Target, archaeal large ribosomal subunit protein uL18: MRTQKRRRRECKTDYKLRLGLLKSPKQRIVIRRTNKYLIVQAVESVEAQDTVVKGVSSKDLIAQGWDEKFVGSLKSIPAAYLTGKLLAKELKTKEGIVDIGMAKSISGNRIFAVVKGLVDGGLKINADPEAFPSEDRINGKHMSEDIQKIITKINAKIK

Starting design, a 76-residue minibinder: GDDDEEYIYERGKRKYEKMIELAREKGLRNARDIIRFLIENNKFLMVFYYLQRKLSKEEYEELYRIYLEVVEELQQ

Predicted complex (target, then binder):
Amino acid sequence: MRTQKRRRRECKTDYKLRLGLLKSPKQRIVIRRTNKYLIVQAVESVEAQDTVVKGVSSKDLIAQGWDEKFVGSLKSIPAAYLTGKLLAKELKTKEGIVDIGMAKSISGNRIFAVVKGLVDGGLKINADPEAFPSEDRINGKHMSEDIQKIITKINAKIK
Amino acid sequence: GDDDEEYIYERGKRKYEKMIELAREKGLRNARDIIRFLIENNKFLMVFYYLQRKLSKEEYEELYRIYLEVVEELQQ
């Protein structure tokens, strides 16, 4: 004979109820790197299949004003930041969980540059500020003055 | 650089250790319950960054598949 006290003592029951009361992230933000670009995509899982809701690439920064002579820097920390910010502004859902995928493909500083961009672009995601690259790295202070001006312009353009 | 990667790794390790300690205090013992705990407390990313680099490829892939199942469950 089962008693109600036994059911309430089981951590599994309380854990399921607590999880069901919390709003779950609706989408995953998957960060990947190719040989030339960074890719940041919002995906939703339906019937164990991933569907891309919206995606951007650091290549899209060219249309935002990233000069083509600097395409070699489209995997840089500033590019990662701006790409994350760009996606965040395109998303209608402002919540998500960041996902680094199964394969190791991208460095931690680029991951957290994208996360910083997502937060600054309005996504409500838990960020560990200790892991963010410094503002100097995000603004490209170690790069040429020409790229720094481009970074600043694009950042201001992405509202 | 390499200094940033080491810093992020060590921060993830410390968060993993703290979260595992808290999970054990709550009686959580299996991977599914611990992953739910990490997601619920928004500690997933740094812990998985650490684990991706700490675990073998096969171990991390198993963990990631469990994570996908948990995420799908949460979306229902």
């Amino acid at each position: 004979m089962r008693t109600q006290k036994r059911r309430r003592r089981e951590c599994k029951t309380d854990y399921k109820l607590r999880l069901g009361l919390l709003k779950s992230p609706k989408q995953r933000i998957v960060i990947r790197r190719t040989n030339k670009y960074l890719i940041v995509q919002a995906v939703e899982s339906v019937e164990a299949q991933d569907t891309v809701v919206k995606g951007v690439s650091s290549k899209d920064l060219i249309a935002q004003g990233w000069d083509e002579k600097f395409v070699g820097s489209l995997k840089s920390i500033p590019a990662a930041y701006l790409t994350g910010k760009l996606l965040a502004k395109e998303l209608k859902t402002k919540e998500g969980i960041v996902d680094i995928g199964m394969a190791k493909s991208i460095s931690g500083n680029r991951i957290f540059a994208v996360v910083k961009g997502l937060v600054d672009g309005g996504l409500k995601i838990n960020a560990d500020p200790e892991a963010f690259p410094s503002e100097d790295r995000i603004n490209g202070k170690h790069m040429s003055e020409d790229i720094q001006k481009i970074i600043t312009k694009i950042n201001a353009k992405i509202k | 650089g390499d200094d940033d990667e080491e810093y992020i790794y060590e921060r993830g390790k410390r968060k993993y250790e703290k979260m595992i300690e808290l999970a054990r205090e709550k009686g959580l013992r299996n991977a599914r319950d611990i992953i739910r705990f990490l997601i619920e407390n928004n500690k997933f990313l740094m812990v998985f960054y650490y684990l991706q680099r700490k675990l073998s490829k096969e171990e991390y892939e198993e963990l990631y598949r469990i994570y996908l199942e948990v995420v799908e469950e949460l979306q229902q």

The site centres on the target's I97–D99 strand, the following loop through S107, and a helix carrying G108 and F112. Binder helix 3 covers this middle ground, helix 1 reaches target D128, E130 and R137, and helix 4 runs from target M102 toward R28 and K26. All structures and outcomes here are computed, with no assay behind them.

Round 1 is K26->T + Y49->A + Q52->E. Binder K26 has no steady partner, Y49 rests on target G108 and I111, and Q52 engages target K104 and the M102 backbone. With these in place, predicted binding is far weaker than for the starting design. No reliable pose emerges, perhaps because a central ring is gone and a neutral amide has become charged.

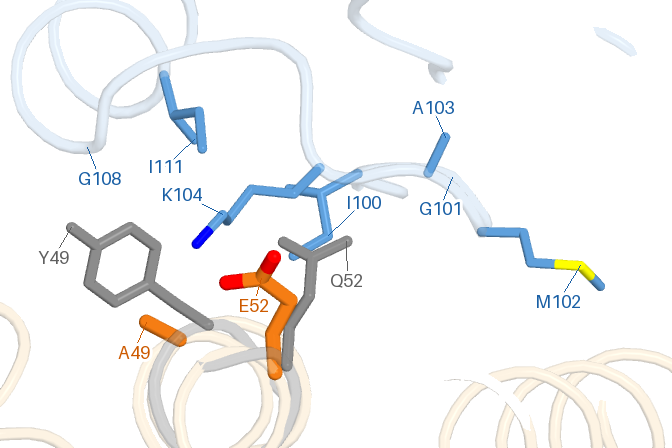
Q52->E and Y49->A overlaid on the earlier pose near target M102, K104 and G108, with old side chains gray, new ones orange and target residues blue. The close-ups each come from a single predicted structure, whose polar contacts are dashed; some don't hold up in repeat predictions, and the text doesn't count them.

Round 2, N42->S + R53->M + L74->H, changes residues touching target N126, K104/I106 and S24, respectively. The variant is predicted to bind far worse. It cannot be placed reliably; one suspect is methionine's inability to replace arginine's hydrogen bond to the target I106 backbone.

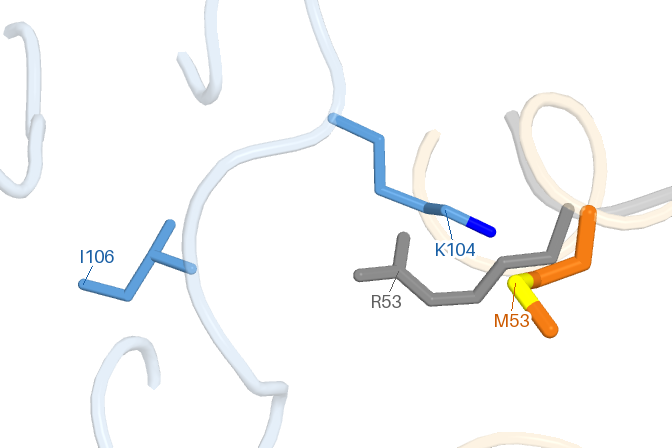
R53->M overlaid on the earlier pose beside target K104 and I106.

Round 3 is E5->D + E6->K. Binder E5 touches target S107 and hydrogen-bonds to the G108 and N109 backbone, while E6 has no steady partner. Adding these should leave binding about the same, so the start remains the current lead. Aspartate keeps those contacts, suggesting a shorter acid can serve.

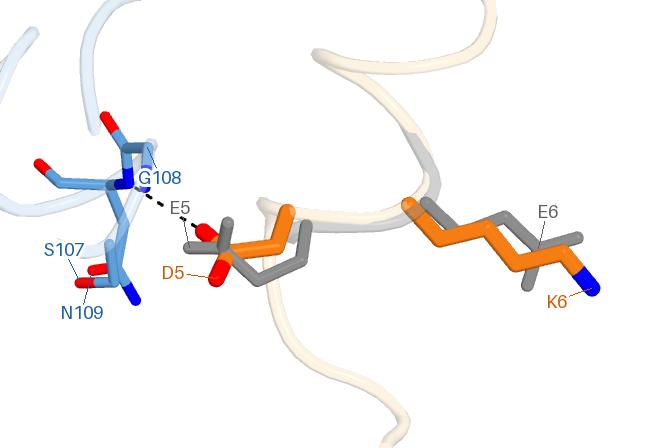
E5->D and E6->K with target S107, G108 and N109.

Round 4 is E5->D + K15->M + L63->I. Binder K15 forms a salt bridge with target D128, and L63 makes no steady contact. Basically, this pushes predicted binding downward. The pose shifts, the bridge disappears and D5 misses target N109. Since round 3 tolerated aspartate, the other mutations are likelier causes.

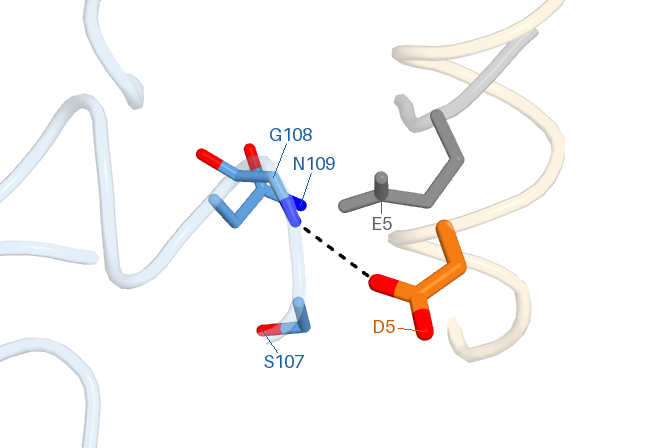
E5->D beside target S107, G108 and N109.

Round 5 is I8->S + N42->H + Y64->W. Binder I8 lies against target G108 and F112, N42 meets target N126, and Y64 hydrogen-bonds to target R28 and D99. Modelled affinity falls. In a shifted pose, H42 gains a backbone bond to target D128, but S8 leaves its patch and W64 loses both hydrogen bonds, which probably outweighs the gain.

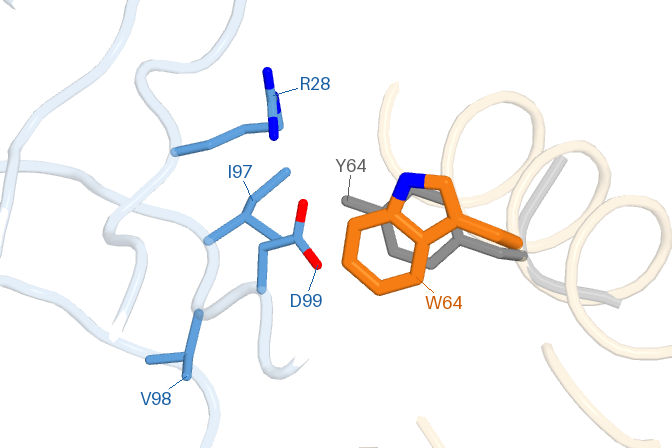
Y64->W near target R28 and D99, with the old binder overlaid on the new pose.

Round 6 is Y7->L + R53->K. Binder Y7 only brushes target E130, whereas R53 bonds to the target I106 backbone. Predicted binding is far weaker than for the current lead. L7 makes no steady contact and K53 just grazes its partners. The charge is unchanged, so arginine's reach and hydrogen-bonding geometry may matter, though Y7 could too.

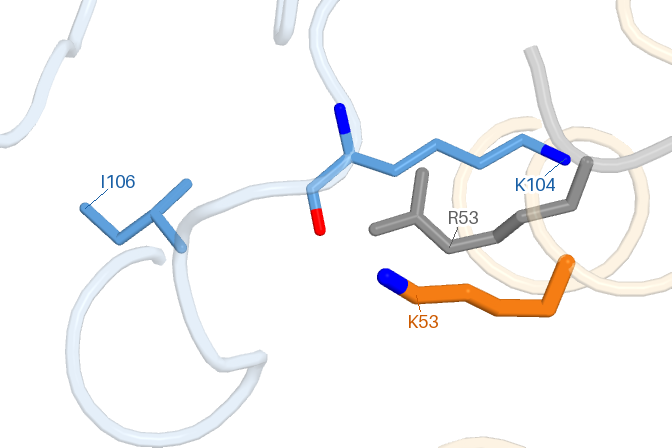
R53->K beside target K104 and I106.

Round 7 is R11->F + F44->R. Binder R11 pairs with target E130, and F44 sits against target I97. These mutations make the design bind worse in the prediction. F11 touches target D128 and R44 stays on target I97. Losing a salt bridge and putting charge against a hydrophobic residue are both plausible costs.

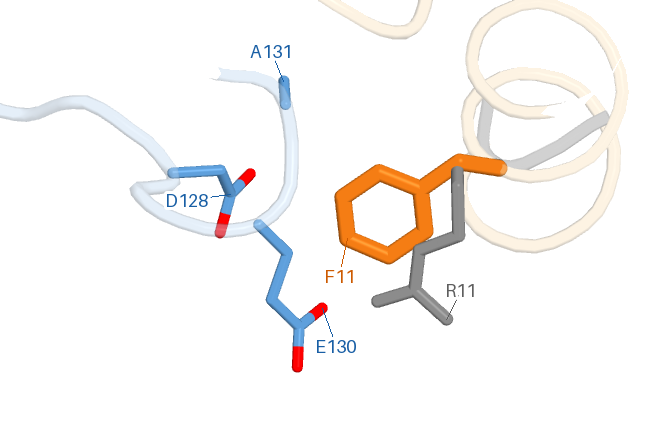
R11->F near target D128 and E130, with the old binder overlaid on the new pose.

Round 8 is E5->L + I8->Q + F48->L. Binder E5 and I8 both meet target G108, and F48 skims target I100. Binding should become far weaker. The pose shifts, Q8 hydrogen-bonds to target N109 and A131, and L48 settles against target I100. These additions apparently cannot offset the losses, including E5's backbone bonds, which leucine cannot make.

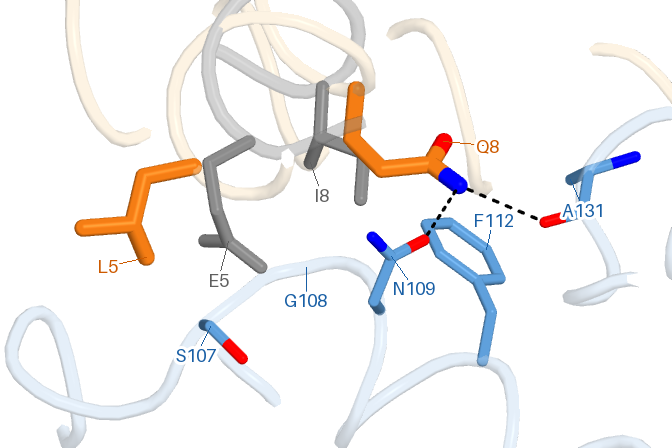
I8->Q and E5->L with target G108, N109, F112 and A131.

Round 9 is K15->R + E40->L + L74->V. Binder K15 and E40 form salt bridges with target D128 and R18, and L74's backbone bonds to target S24. The prediction is affinity parity, so nothing is kept. R15 preserves its bridge, V74 touches target S24 and L40 disengages, suggesting the bridge to target R18 is dispensable.

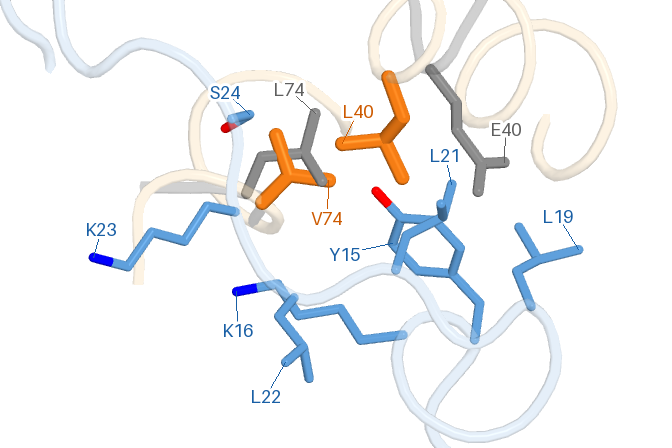
E40->L and L74->V with target L22 and S24.

Round 10 is N41->E + K43->Q + M46->L. Binder N41 has no steady partner, K43 grazes target D128, and M46 contacts target F112, D128 and A131. This pushes predicted binding upward, and all three enter the current lead. E41 and Q43 brush target N126, while L46 keeps target F112 and D128. Branched, less flexible leucine may fit better there, though no mutation is isolated.

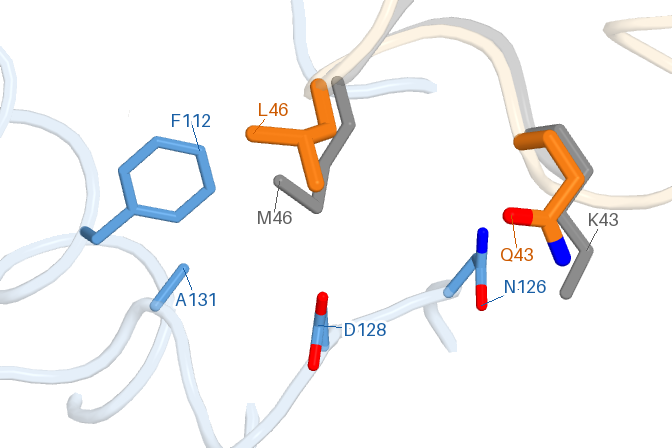
M46->L and K43->Q with target F112, N126 and D128.

Round 11, Y49->I + R53->L + R65->Y, replaces residues touching target G108/I111, K104/I106 and M102, respectively. Modelled affinity falls sharply. There is no trustworthy pose to read, but the result fits the earlier losses involving binder positions 49 and 53.

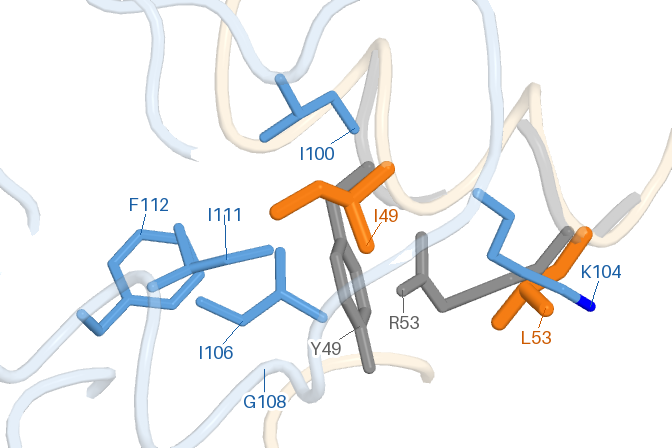
Y49->I and R53->L overlaid on the earlier pose near target K104, I106, G108 and I111.

Round 12 is I8->V + E41->Y. Binder I8 now covers target G108, N109 and F112, while E41 skims target N126. Predicted binding is far weaker than for the current lead. V8 retains only target F112, and Y41 grazes target R18. Valine may be too short to span the patch.

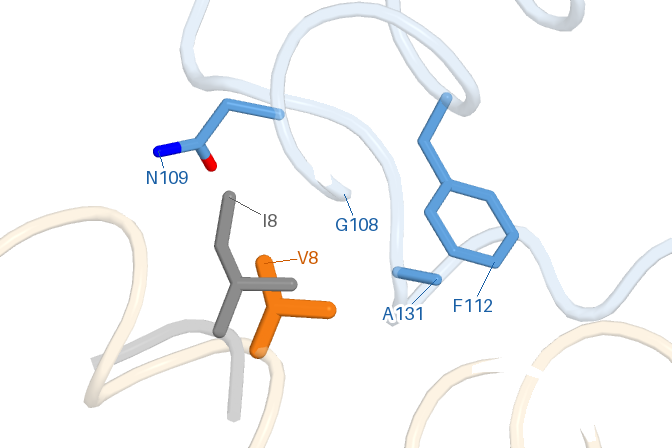
I8->V with target G108, N109 and F112.

Round 13, E5->D + Q43->K + L46->M, shortens the acid at target G108 and reverts the residues by target N126 and F112. The variant is expected to bind worse. D5 keeps its bonds, K43 has no steady partner, and M46 trades target D128 for A131. This hints that Q43, L46 or both contributed in round 10.

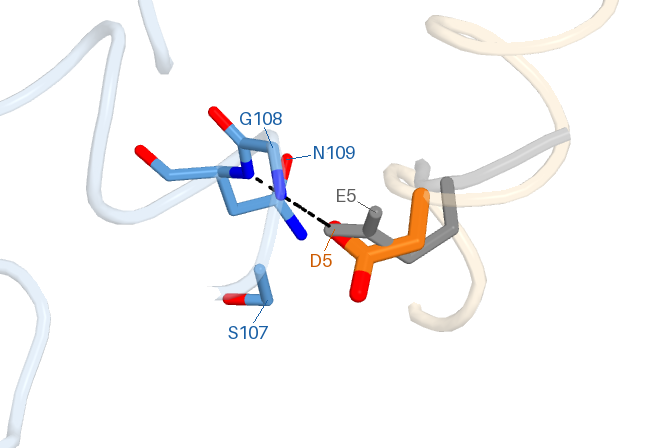
E5->D next to target S107, G108 and N109.

Round 14 is L45->V + E72->R. Binder L45 nestles against target V98, I111 and F112, and E72 bonds to the target A48 backbone. Adding these should make binding tighter, and both join the current lead. V45 keeps target V98 and F112, while R72 forms a salt bridge with target D50. Either the smaller hydrophobe or the charge pair could be responsible.

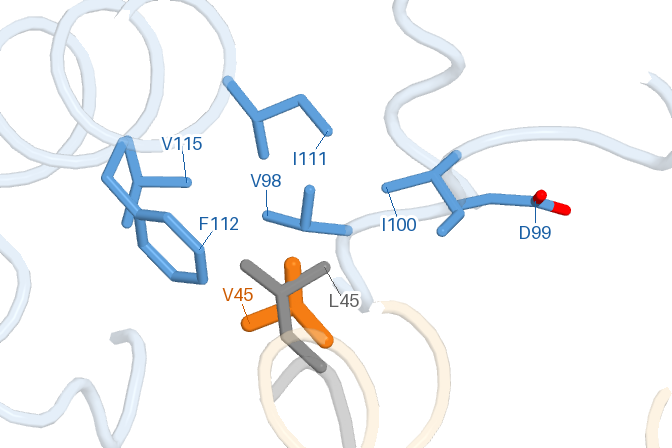
L45->V among target V98, I111 and F112.

Round 15 is E40->L + Y49->Q + Y67->A. Binder E40 now brushes target L22, Y49 covers target G108 and I111, and Y67 contacts target R28 and D99. The result is a large predicted affinity loss. L40 leans on target L22, but Q49 makes only glancing contacts and A67 none that persist. Removing two aromatic surfaces is the likely cost.

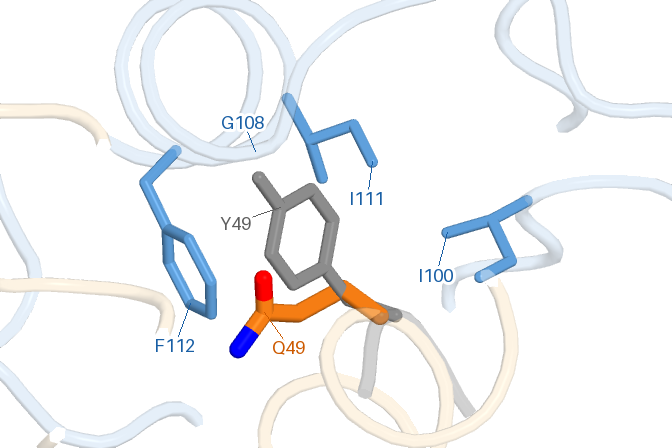
Y49->Q with target I100, G108, I111 and F112.

Round 16 is E5->R + I39->V + L46->E. Binder E5 holds the target G108/N109 backbone, I39 grazes target I97, and L46 meets target F112 and D128. This pushes predicted binding steeply downward. R5 and V39 disengage, and E46 sits near the like-charged target D128. Repulsion and lost backbone bonds may both contribute.

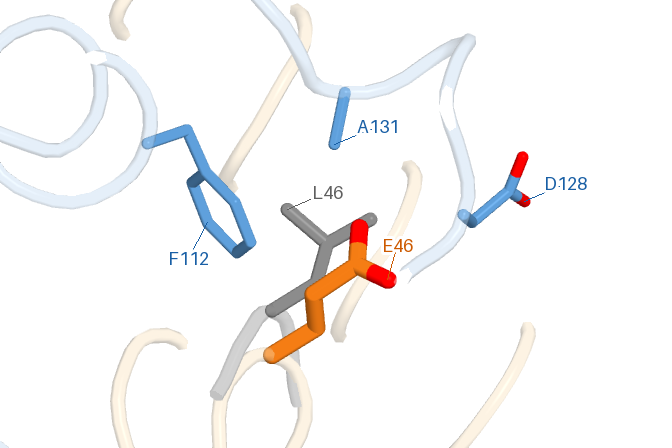
L46->E with target F112, D128 and A131.

Round 17 is F44->H + Y67->F + Q75->S. Binder F44 touches target I97 and V98, Y67 hydrogen-bonds to target D99, and Q75 bonds to the target K26 and S45 backbone. Modelled affinity rises, and all three are kept. H44 retains target I97 and adds a bond to the V98 backbone, F67 lies against target I97 and D99, and S75 keeps the target K26 bond while touching P25. A better match to the strand, which offers both hydrophobic side chains and polar backbone, may explain it.

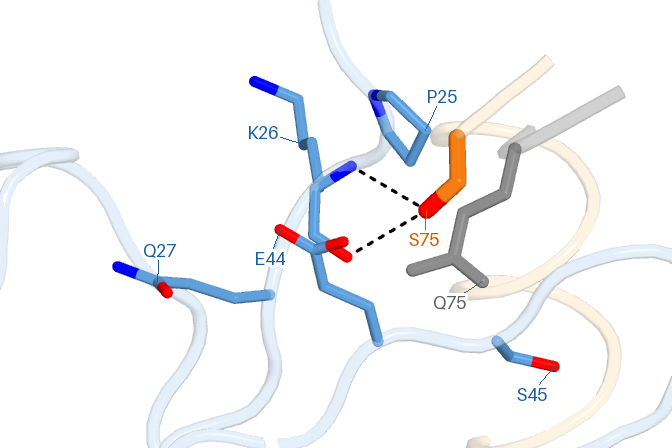
Q75->S with target P25, K26 and S45.

That variant is the best overall, carrying the mutations of rounds 10, 14 and 17, and is predicted to bind far better than the start, with a confidently modelled interface. The salt bridge from binder R72 is absent from this complex, so its importance is uncertain.

Final sequence: GDDDEEYIYERGKRKYEKMIELAREKGLRNARDIIRFLIEENQHVLVFYYLQRKLSKEEYEELYRIFLEVVRELSQ

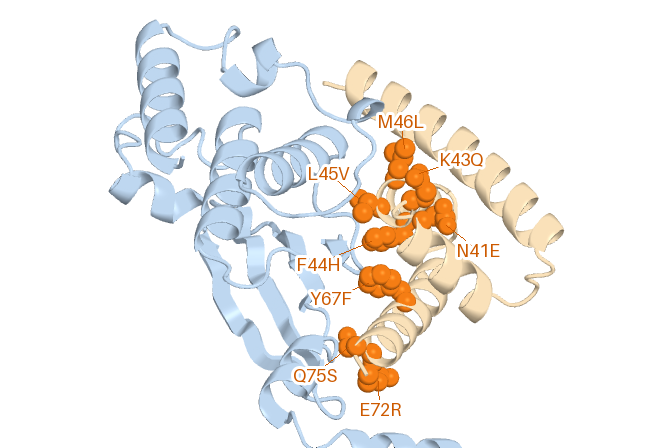
The final complex, with the target pale blue, the binder pale orange and side chains that differ from the start as orange spheres.

Bearing in mind that mutations always came in groups, the predictions favor hydrophobic cover over target V98, G108 and F112: isoleucine at binder position 8, compact aliphatics at 45 and 46, and tyrosine at 49. Around that, they favor side chains that hydrogen-bond to target backbone, namely an acid at 5, histidine at 44, glutamine at 52 and arginine at 53. Binder Y64 and an aromatic at 67 suit target D99, while positive residues at 11 and 15 complement target E130 and D128. Binder positions 6, 40 and 74 look more forgiving. The predictions argue against shrinking binder I8, removing the rings at 49 or 67, dropping the acid at 5, replacing R53 even with lysine, or placing an acid at 46 beside target D128.